# Pairing a minibinder strand with a phage tail protein

An aspartate, set in a loop just beyond a short strand, was the landmark of this site on a phage tail protein. In the starting complex it met a tyrosine, a lysine and the backbone of a 78-residue minibinder. Beside it, the binder's second strand paired with the target strand, while the binder's first helix lay against the target's C-terminal region.

Target sequence: MNEKIVLKNGKEYPLVIGGTSSTPSTLRLIFRTTEPLEDIVSLFADAAATVRIKTVNEDGSTLAVYDGYTMLDNPKSIDDNYLITSEQYGDDGAVTAEAVYGRVALLTLSQPSVEAVVEHNRADIDFLAVMTGTDL

Starting binder: SLSEDELLRLLSRYFTREGKKKGYRVIVRKAAEAKKAEAKYEKSKAAGRPVRKLEYEVNDVLFNIFFFPLGDDDDDDN

Folding the sequences together gives this model.
């Protein structure tokens, strides 16, 4: 909730809870934005901006550093009604906070490799995998 | 590699199927051809209806995917 990503050029985006997920070869990001998809894609397709991506907490301290995830994968998406915070319940089971929805970008970045380039060129086959867990 | 029209058909088939499971009627357009659907979406959103929009870019083609509640005011409300 209070975490954000920080790009090399200084751009910052608030993360959703669980908005970072990585393997050695891929980095998935889910973050809040008001910017249009075209601007998000232009920024994240720029390897100079993504060569080092930090996650920081609300006090500005660095939580993690992701280096070399410079290839922006398909699909790149904005969802304007993504579940940000689930309903919250008190000890007696009563709802104490309603669900919150918002606008997010959903991106996958990968480290360049021969295998990653081949999969990137077949991104139309992989777009369904990015839509997993969608709350339609 | 898939053409823009093949991508549109795949996205339409996929999202129509998945959207119906969740109670949505789905419209998929290339963004350049989405003006009418966007106007309907914006009007419904301003009226407080539970509509949803996804923007997707695949192979440098931008798609808009609009979700309208099934059985809402599709064309014959009131």
């Amino acid at each position: 909730m209070n975490e954000k990503i920080v790009l090399k050029n200084g751009k910052e985006y608030p993360l959703v809870i669980g908005g970072t997920s990585s393997t050695p070869s891929t980095l998935r990001l889910i973050f809040r934005t008001t910017e249009p998809l075209e601007d998000i894609v232009s920024l994240f397709a720029d390897a100079a901006a993504t060569v080092r991506i930090k996650t920081v907490n609300e006090d500005g301290s660095t939580l993690a550093v992701y280096d070399g995830y410079t290839m922006l994968d398909n699909p790149k998406s904005i969802d304007d009604n993504y579940l940000i915070t689930s309903e919250q319940y008190g000890d007696d089971g009563a709802v104490t906070a309603e669900a919150v929805y918002g606008r997010v970008a959903l991106l996958t970045l990968s480290q360049p490799s021969v295998e990653a380039v081949v999969e990137h060129n077949r991104a139309d086959i992989d777009f369904l995998a990015v839509m997993t867990g969608t709350d339609l | 590699s898939l053409s823009e029209d093949e991508l549109l058909r795949l996205l339409s088939r996929y999202f129509t199927r998945e959207g119906k499971k969740k109670g949505y009627r789905v419209i998929v357009r290339k963004a350049a051809e989405a003006k009418k659907a966007e106007a309907k979406y914006e009007k419904s959103k301003a009226a407080g209806r539970p509509v949803r929009k996804l923007e997707y870019e695949v192979n440098d083609v931008l798609f808009n995917i609009f979700f309208f509640p099934l059985g809402d005011d599709d064309d014959d409300d009131n």

All structures and changes in binding described here were computed, and none was checked by experiment.

## N59V

The N59V edit was predicted to diminish binding sharply. Binder N59, in the loop after the second strand, had donated or accepted a hydrogen bond at target N74. Valine has no polar side-chain group to do so, which may explain why the mutant could not be placed reliably.

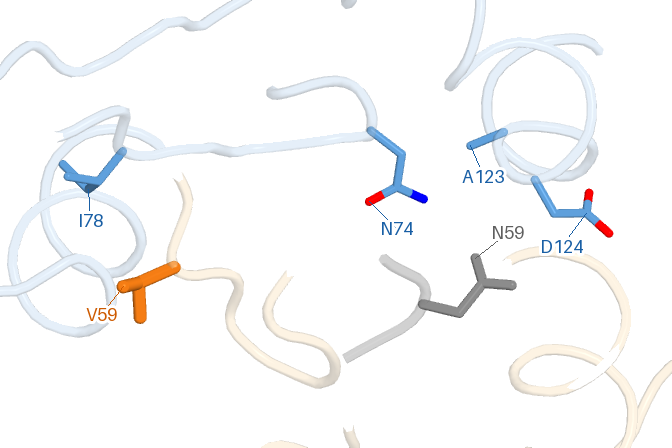
N59V near target N74, I78, A123 and D124, with the old side chain gray, the new one orange and target residues blue. Throughout, dashed lines are the polar contacts of just the one model drawn; the description keeps to bonds found in a majority of the models.

## K22L

The calculation strongly disfavored K22L. Binder K22, in the first helix, had rested against target L136. Leucine might seem a natural partner there, yet no dependable complex emerged, a result the old contact did not explain.

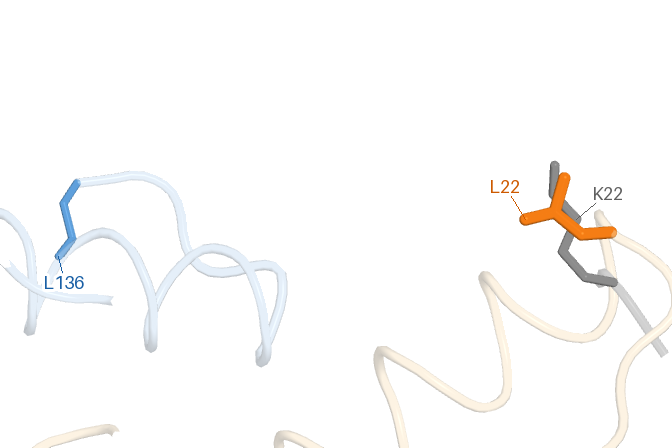
K22L beside target L136.

## R52Y+K53H

With R52Y+K53H, the design was far less likely to bind, by the model. Early in the second strand, binder R52 had formed a salt bridge with target D79, touched N81 and L136, and hydrogen-bonded to the D135 backbone. Binder K53 had held target D80 through its main chain. The mutant had no clear binding mode, plausibly for want of positive charge beside the aspartates, though the edits were not separated.

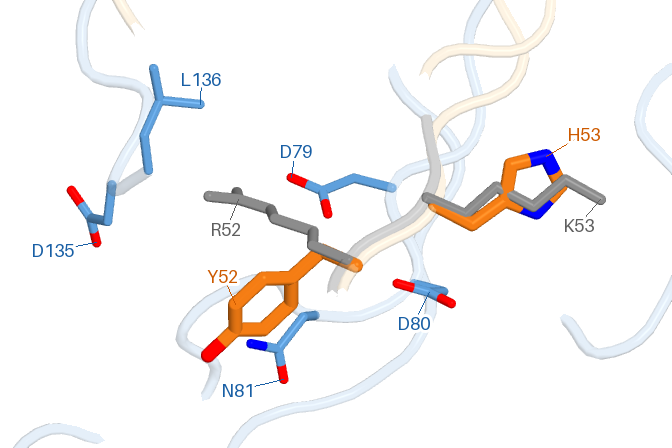
R52Y+K53H with target D79, D80, N81, D135 and L136.

## L54N

L54N was predicted to be deleterious. Binder L54 had lain against target D79, and with asparagine the placement became uncertain. Asparagine offers less nonpolar surface and is a poorer strand former, and either property could have weakened the pairing.

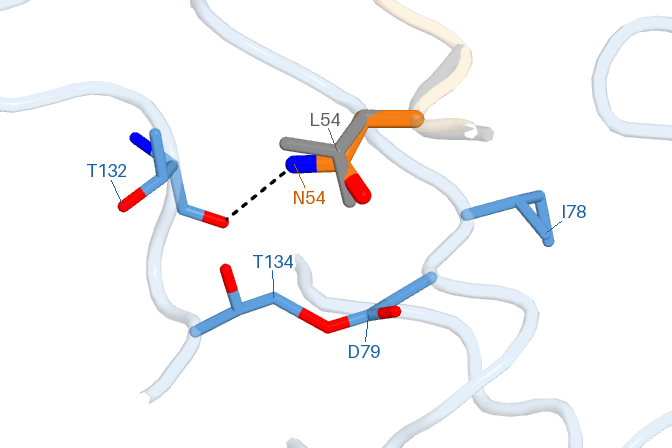
L54N near target I78, D79, T132 and T134.

## E57L

E57L was predicted to boost binding greatly, and the mutant replaced the starting binder as the best design so far. Like the glutamate, leucine at this strand position packed against target V41 and K76 and kept a backbone hydrogen bond to K76. With the partners unchanged, the gain probably came from no longer holding a carboxylate against nonpolar surface, near acidic target E38.

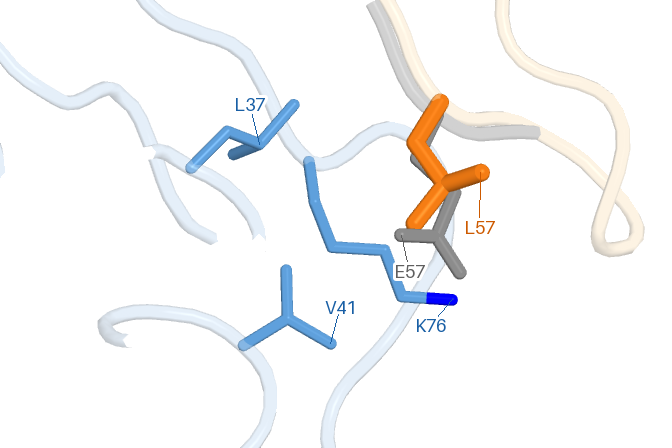
E57L with target L37, V41 and K76.

## L54Q+Y56E

The pair L54Q+Y56E was heavily disfavored by the calculation. Binder L54 had contacted target D79, while the ring of binder Y56 had covered target P75, S77, V130 and M131. The mutant lacked a trustworthy pose. A charge in that largely nonpolar patch, a polar group at position 54, or both could have been responsible.

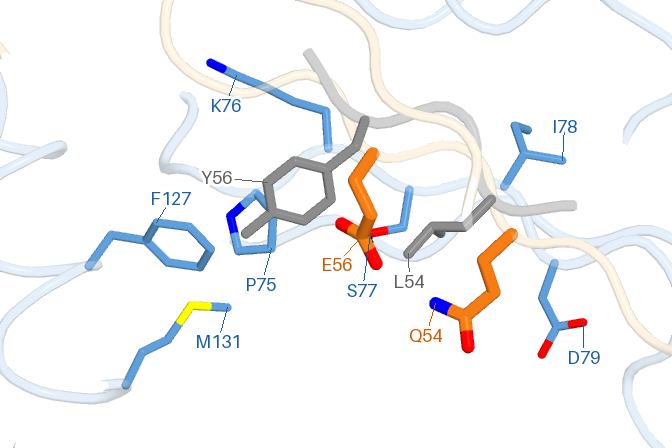
L54Q+Y56E near target P75, S77, D79 and M131.

## K22E+E55D

K22E+E55D was predicted to diminish binding severely. Binder K22 had touched target L136, and binder E55 had paired with and packed against target I78 while forming a salt bridge to R103. No convincing complex remained. Aspartate may have been too short for that bridge, but its effect could not be separated from the charge reversal at position 22.

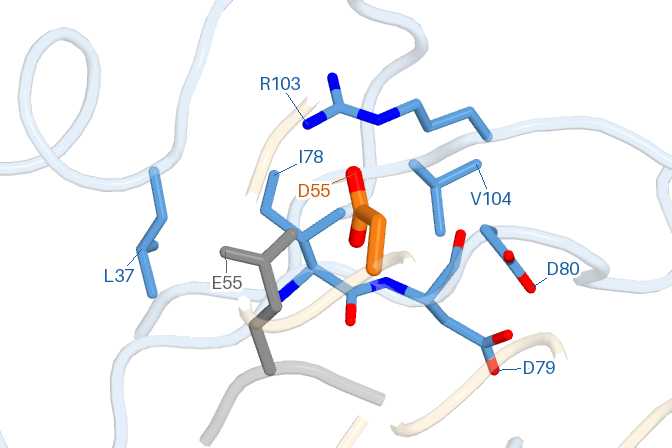
E55D with target I78, D79, D80 and R103.

## Y41R+R52V

By the model, Y41R+R52V made binding much less likely. The edits removed the hydroxyl that linked binder Y41, in the second helix, to target D80, along with the arginine that bridged to target D79. The binder's position was left unresolved. This agreed with a role for R52 without isolating it.

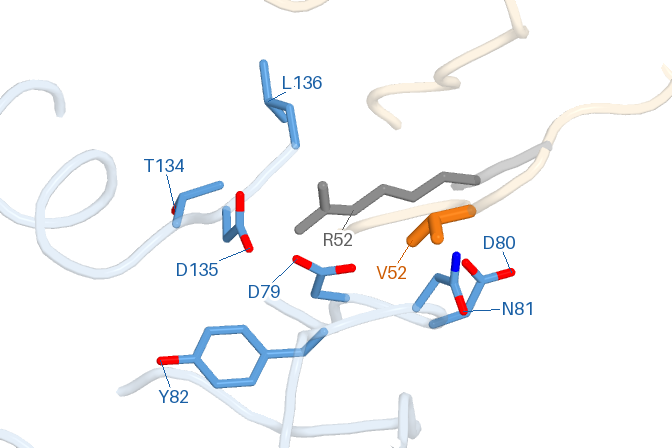
R52V near target D79, N81, D135 and L136.

## K22E+N59D

K22E+N59D was predicted to be highly deleterious. Binder K22 had met target L136, and binder N59 had engaged target N74 through both side chain and backbone. The mutant could not be docked with confidence. Added negative charge may have suited this acidic target poorly, although the pair alone could not show which edit mattered.

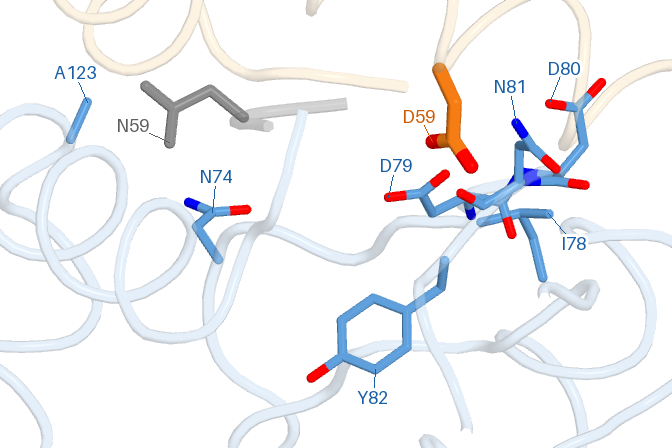
N59D with target N74, I78 and A123.

## L2Q+L57A

The calculation disfavored L2Q+L57A. Binder position 2 made no lasting target contact before or after the edit. Binder A57 kept the backbone bond to target K76 and touched K76 and L37, but no longer reached V41. The smaller side chain at 57 was the likelier cause, though an effect of L2Q was not excluded.

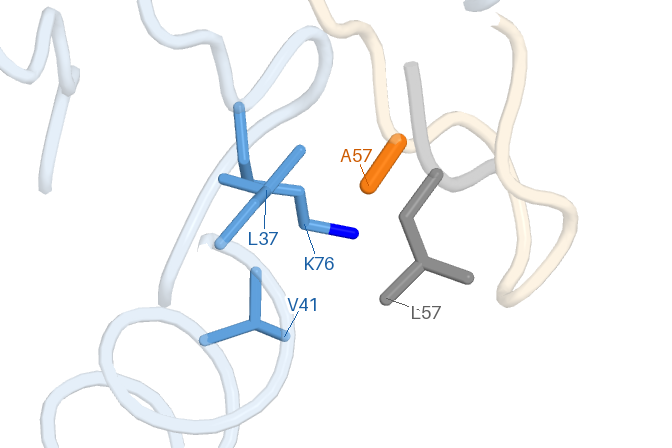
L57A with target L37, V41 and K76.

## E42R

E42R was predicted to diminish binding markedly. Binder E42, in the second helix, had no persistent contact with the target, yet the mutant lost its well-defined pose. The interface contacts offered no explanation.

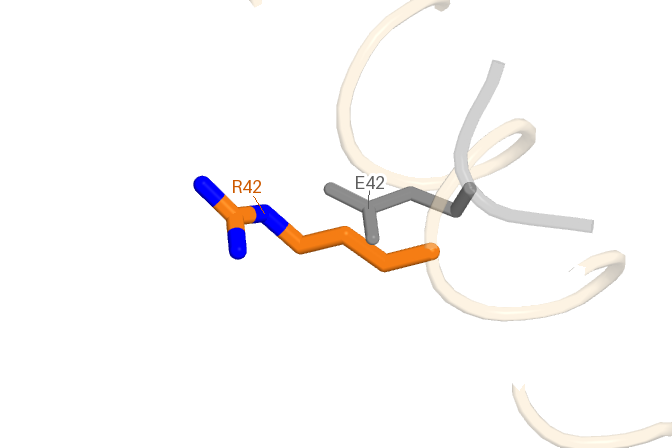
E42R, with no target residue close enough to be drawn.

## V58T

The V58T mutant was far less likely to bind, by the model. Binder V58, at the end of the second strand, had packed against target N74 and P75. Threonine hydrogen-bonded to N74 instead, the binder shifted, and binder N59 lost its own bonds to that residue. Exchanging a methyl for a hydroxyl appeared to create a competitor for the same asparagine.

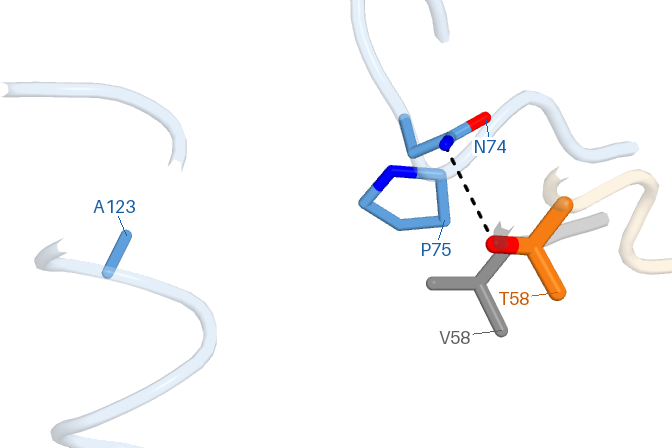
V58T beside target N74, P75 and A123.

## L10V+Y56A

L10V+Y56A was strongly disfavored by the calculation. Binder L10, in the first helix, had only grazed target F127, whereas binder Y56 had spanned target P75, S77, V130 and M131. No reliable arrangement was found. Alanine's small surface and modest strand propensity may have contributed, as may a β-branched valine within a helix.

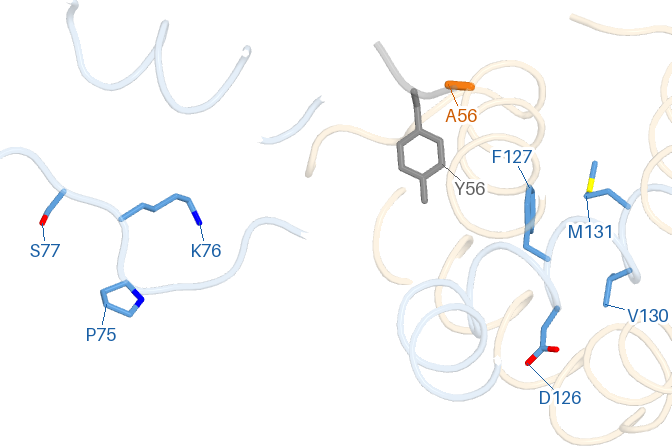
Y56A near target P75, S77, V130 and M131.

## Y41H

Y41H was predicted to be neutral and was not carried forward. Histidine preserved the hydrogen bond to target D80, suggesting that either polar ring could serve. Nearby, binder R52 moved its hydrogen bond from the backbone of target D135 to that of L136.

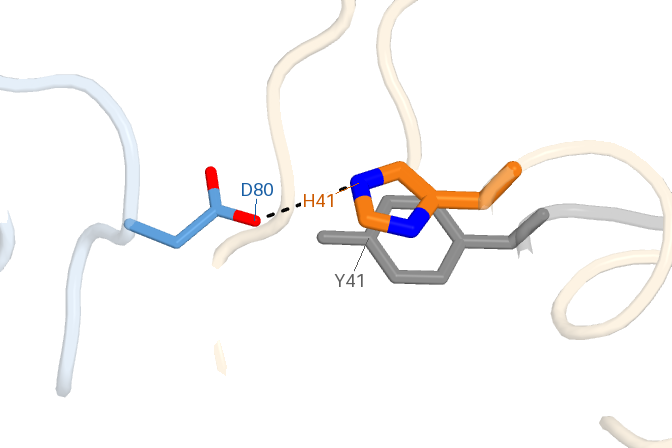
Y41H beside target D80.

## L54I+Y56W

L54I+Y56W was predicted to be beneficial, and both edits joined E57L in the best design so far. Binder I54 still lay against target D79, but W56 retained only P75 among the tyrosine's target partners. Packing was also lost between binder F15 and target M131, and between binder E55 and target I78. The contacts therefore did not explain the gain, although isoleucine's preference for strands may have helped.

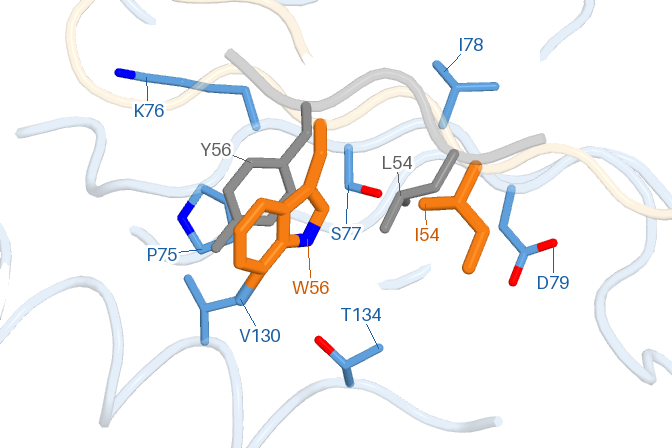
L54I+Y56W with target P75, S77, D79 and V130.

## N59H

N59H made the design much less likely to bind, by the model. The hydrogen bonds to target N74 disappeared, and in a shifted pose the histidine merely brushed target H120, N121 and D124. Binder K22 also parted from target L136, and binder V58 from target P75. The ring was polar but apparently too bulky to reproduce the asparagine's geometry.

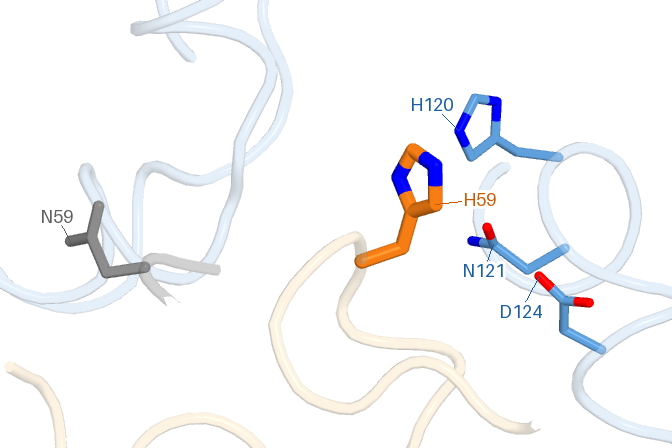
N59H near target H120, N121 and D124.

## L57K

The calculation was essentially indifferent to L57K, so leucine stayed. Lysine kept the backbone bond and packing with target K76 but lost V41, while binder V58 gained a contact with target I125. Since lysine matched leucine, and glutamate had fared far worse, position 57 seemed to need aliphatic length without negative charge more than it needed to touch V41.

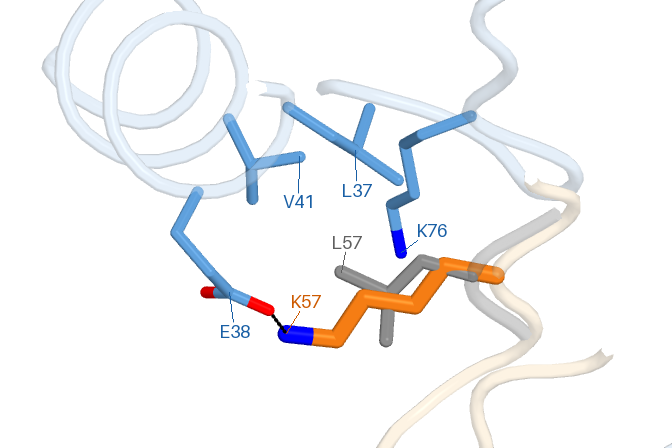
L57K with target L37, E38, V41 and K76.

## W56V+N59D

W56V+N59D was predicted to boost binding, giving a new best design so far. Binder V56 only skimmed target P75, K76, S77 and M131, while binder D59 kept the side-chain and backbone bonds to target N74. Binder F15 lost its packing with target L136, and binder K22 its hydrogen bond there.

A large ring at 56 was thus dispensable in this setting, perhaps because valine favors a strand, though neither edit could be credited alone. The tolerance of aspartate, nearly identical to asparagine in shape, also cast suspicion on K22E in the earlier K22E+N59D mutant.

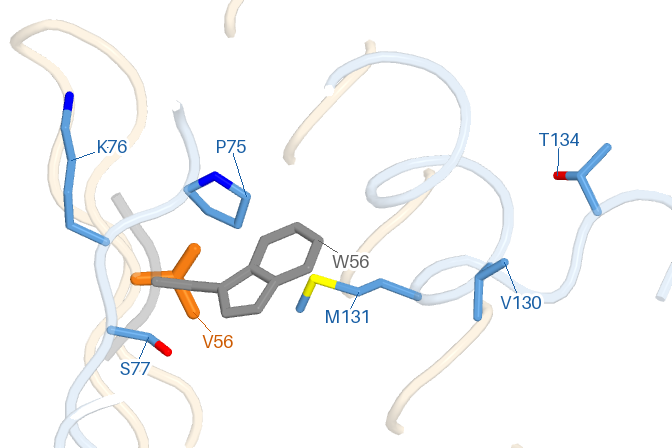
W56V near target P75, K76, S77 and M131.

## I54L+E55R

I54L+E55R was predicted to be strongly deleterious. Binder L54 still touched target D79, and binder R55 kept the backbone bond to target I78 while adding a salt bridge to E38. Some packing was gained elsewhere, although binder R52 left target N81. These contacts did not readily explain the loss. An arginine near target R103 and the removal of β-branching at 54 were both possible causes.

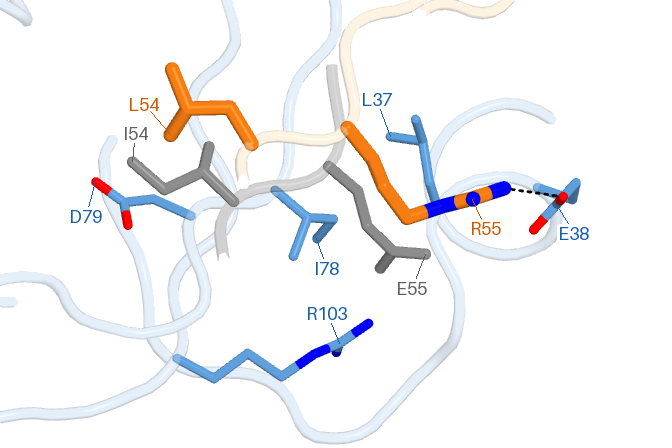
I54L+E55R with target E38, I78, D79 and R103.

## L54I+Y56V+E57L+N59D

The best design overall differed from the start by L54I+Y56V+E57L+N59D. By the model it was far more likely to bind, and its interface was predicted with confidence.

Final binder: SLSEDELLRLLSRYFTREGKKKGYRVIVRKAAEAKKAEAKYEKSKAAGRPVRKIEVLVDDVLFNIFFFPLGDDDDDDN

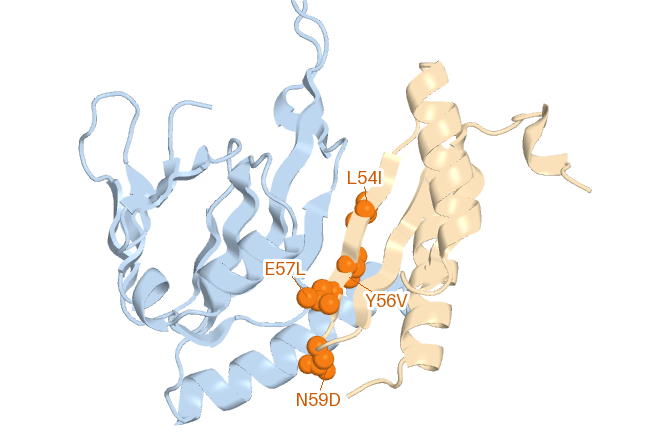
The final complex, with the target pale blue, the binder pale orange and the side chains that differ from the start as orange spheres.

The predictions favored a binder strand whose backbone, at positions 53, 55 and 57, paired with target D80, I78 and K76. Along it they preferred nonpolar side chains: isoleucine at 54 and valine at 56, each adopted alongside another edit, leucine at 57, where lysine also served, and valine at 58. At one end, a compact asparagine or aspartate at 59 held target N74. At the other, binder R52 met target D79, and tyrosine or histidine at 41 bonded to target D80. Binder Y14 and F15 added aromatic packing against target M131.

The predictions argued against glutamate at 57, asparagine at 54, threonine at 58, and valine or histidine at 59. On the weaker evidence of paired edits, they also disfavored replacing R52 or E55, alanine at 56 or 57, and glutamate at 56. They favored keeping binder K22 and E42 as well, although neither made a steady contact in the final interface.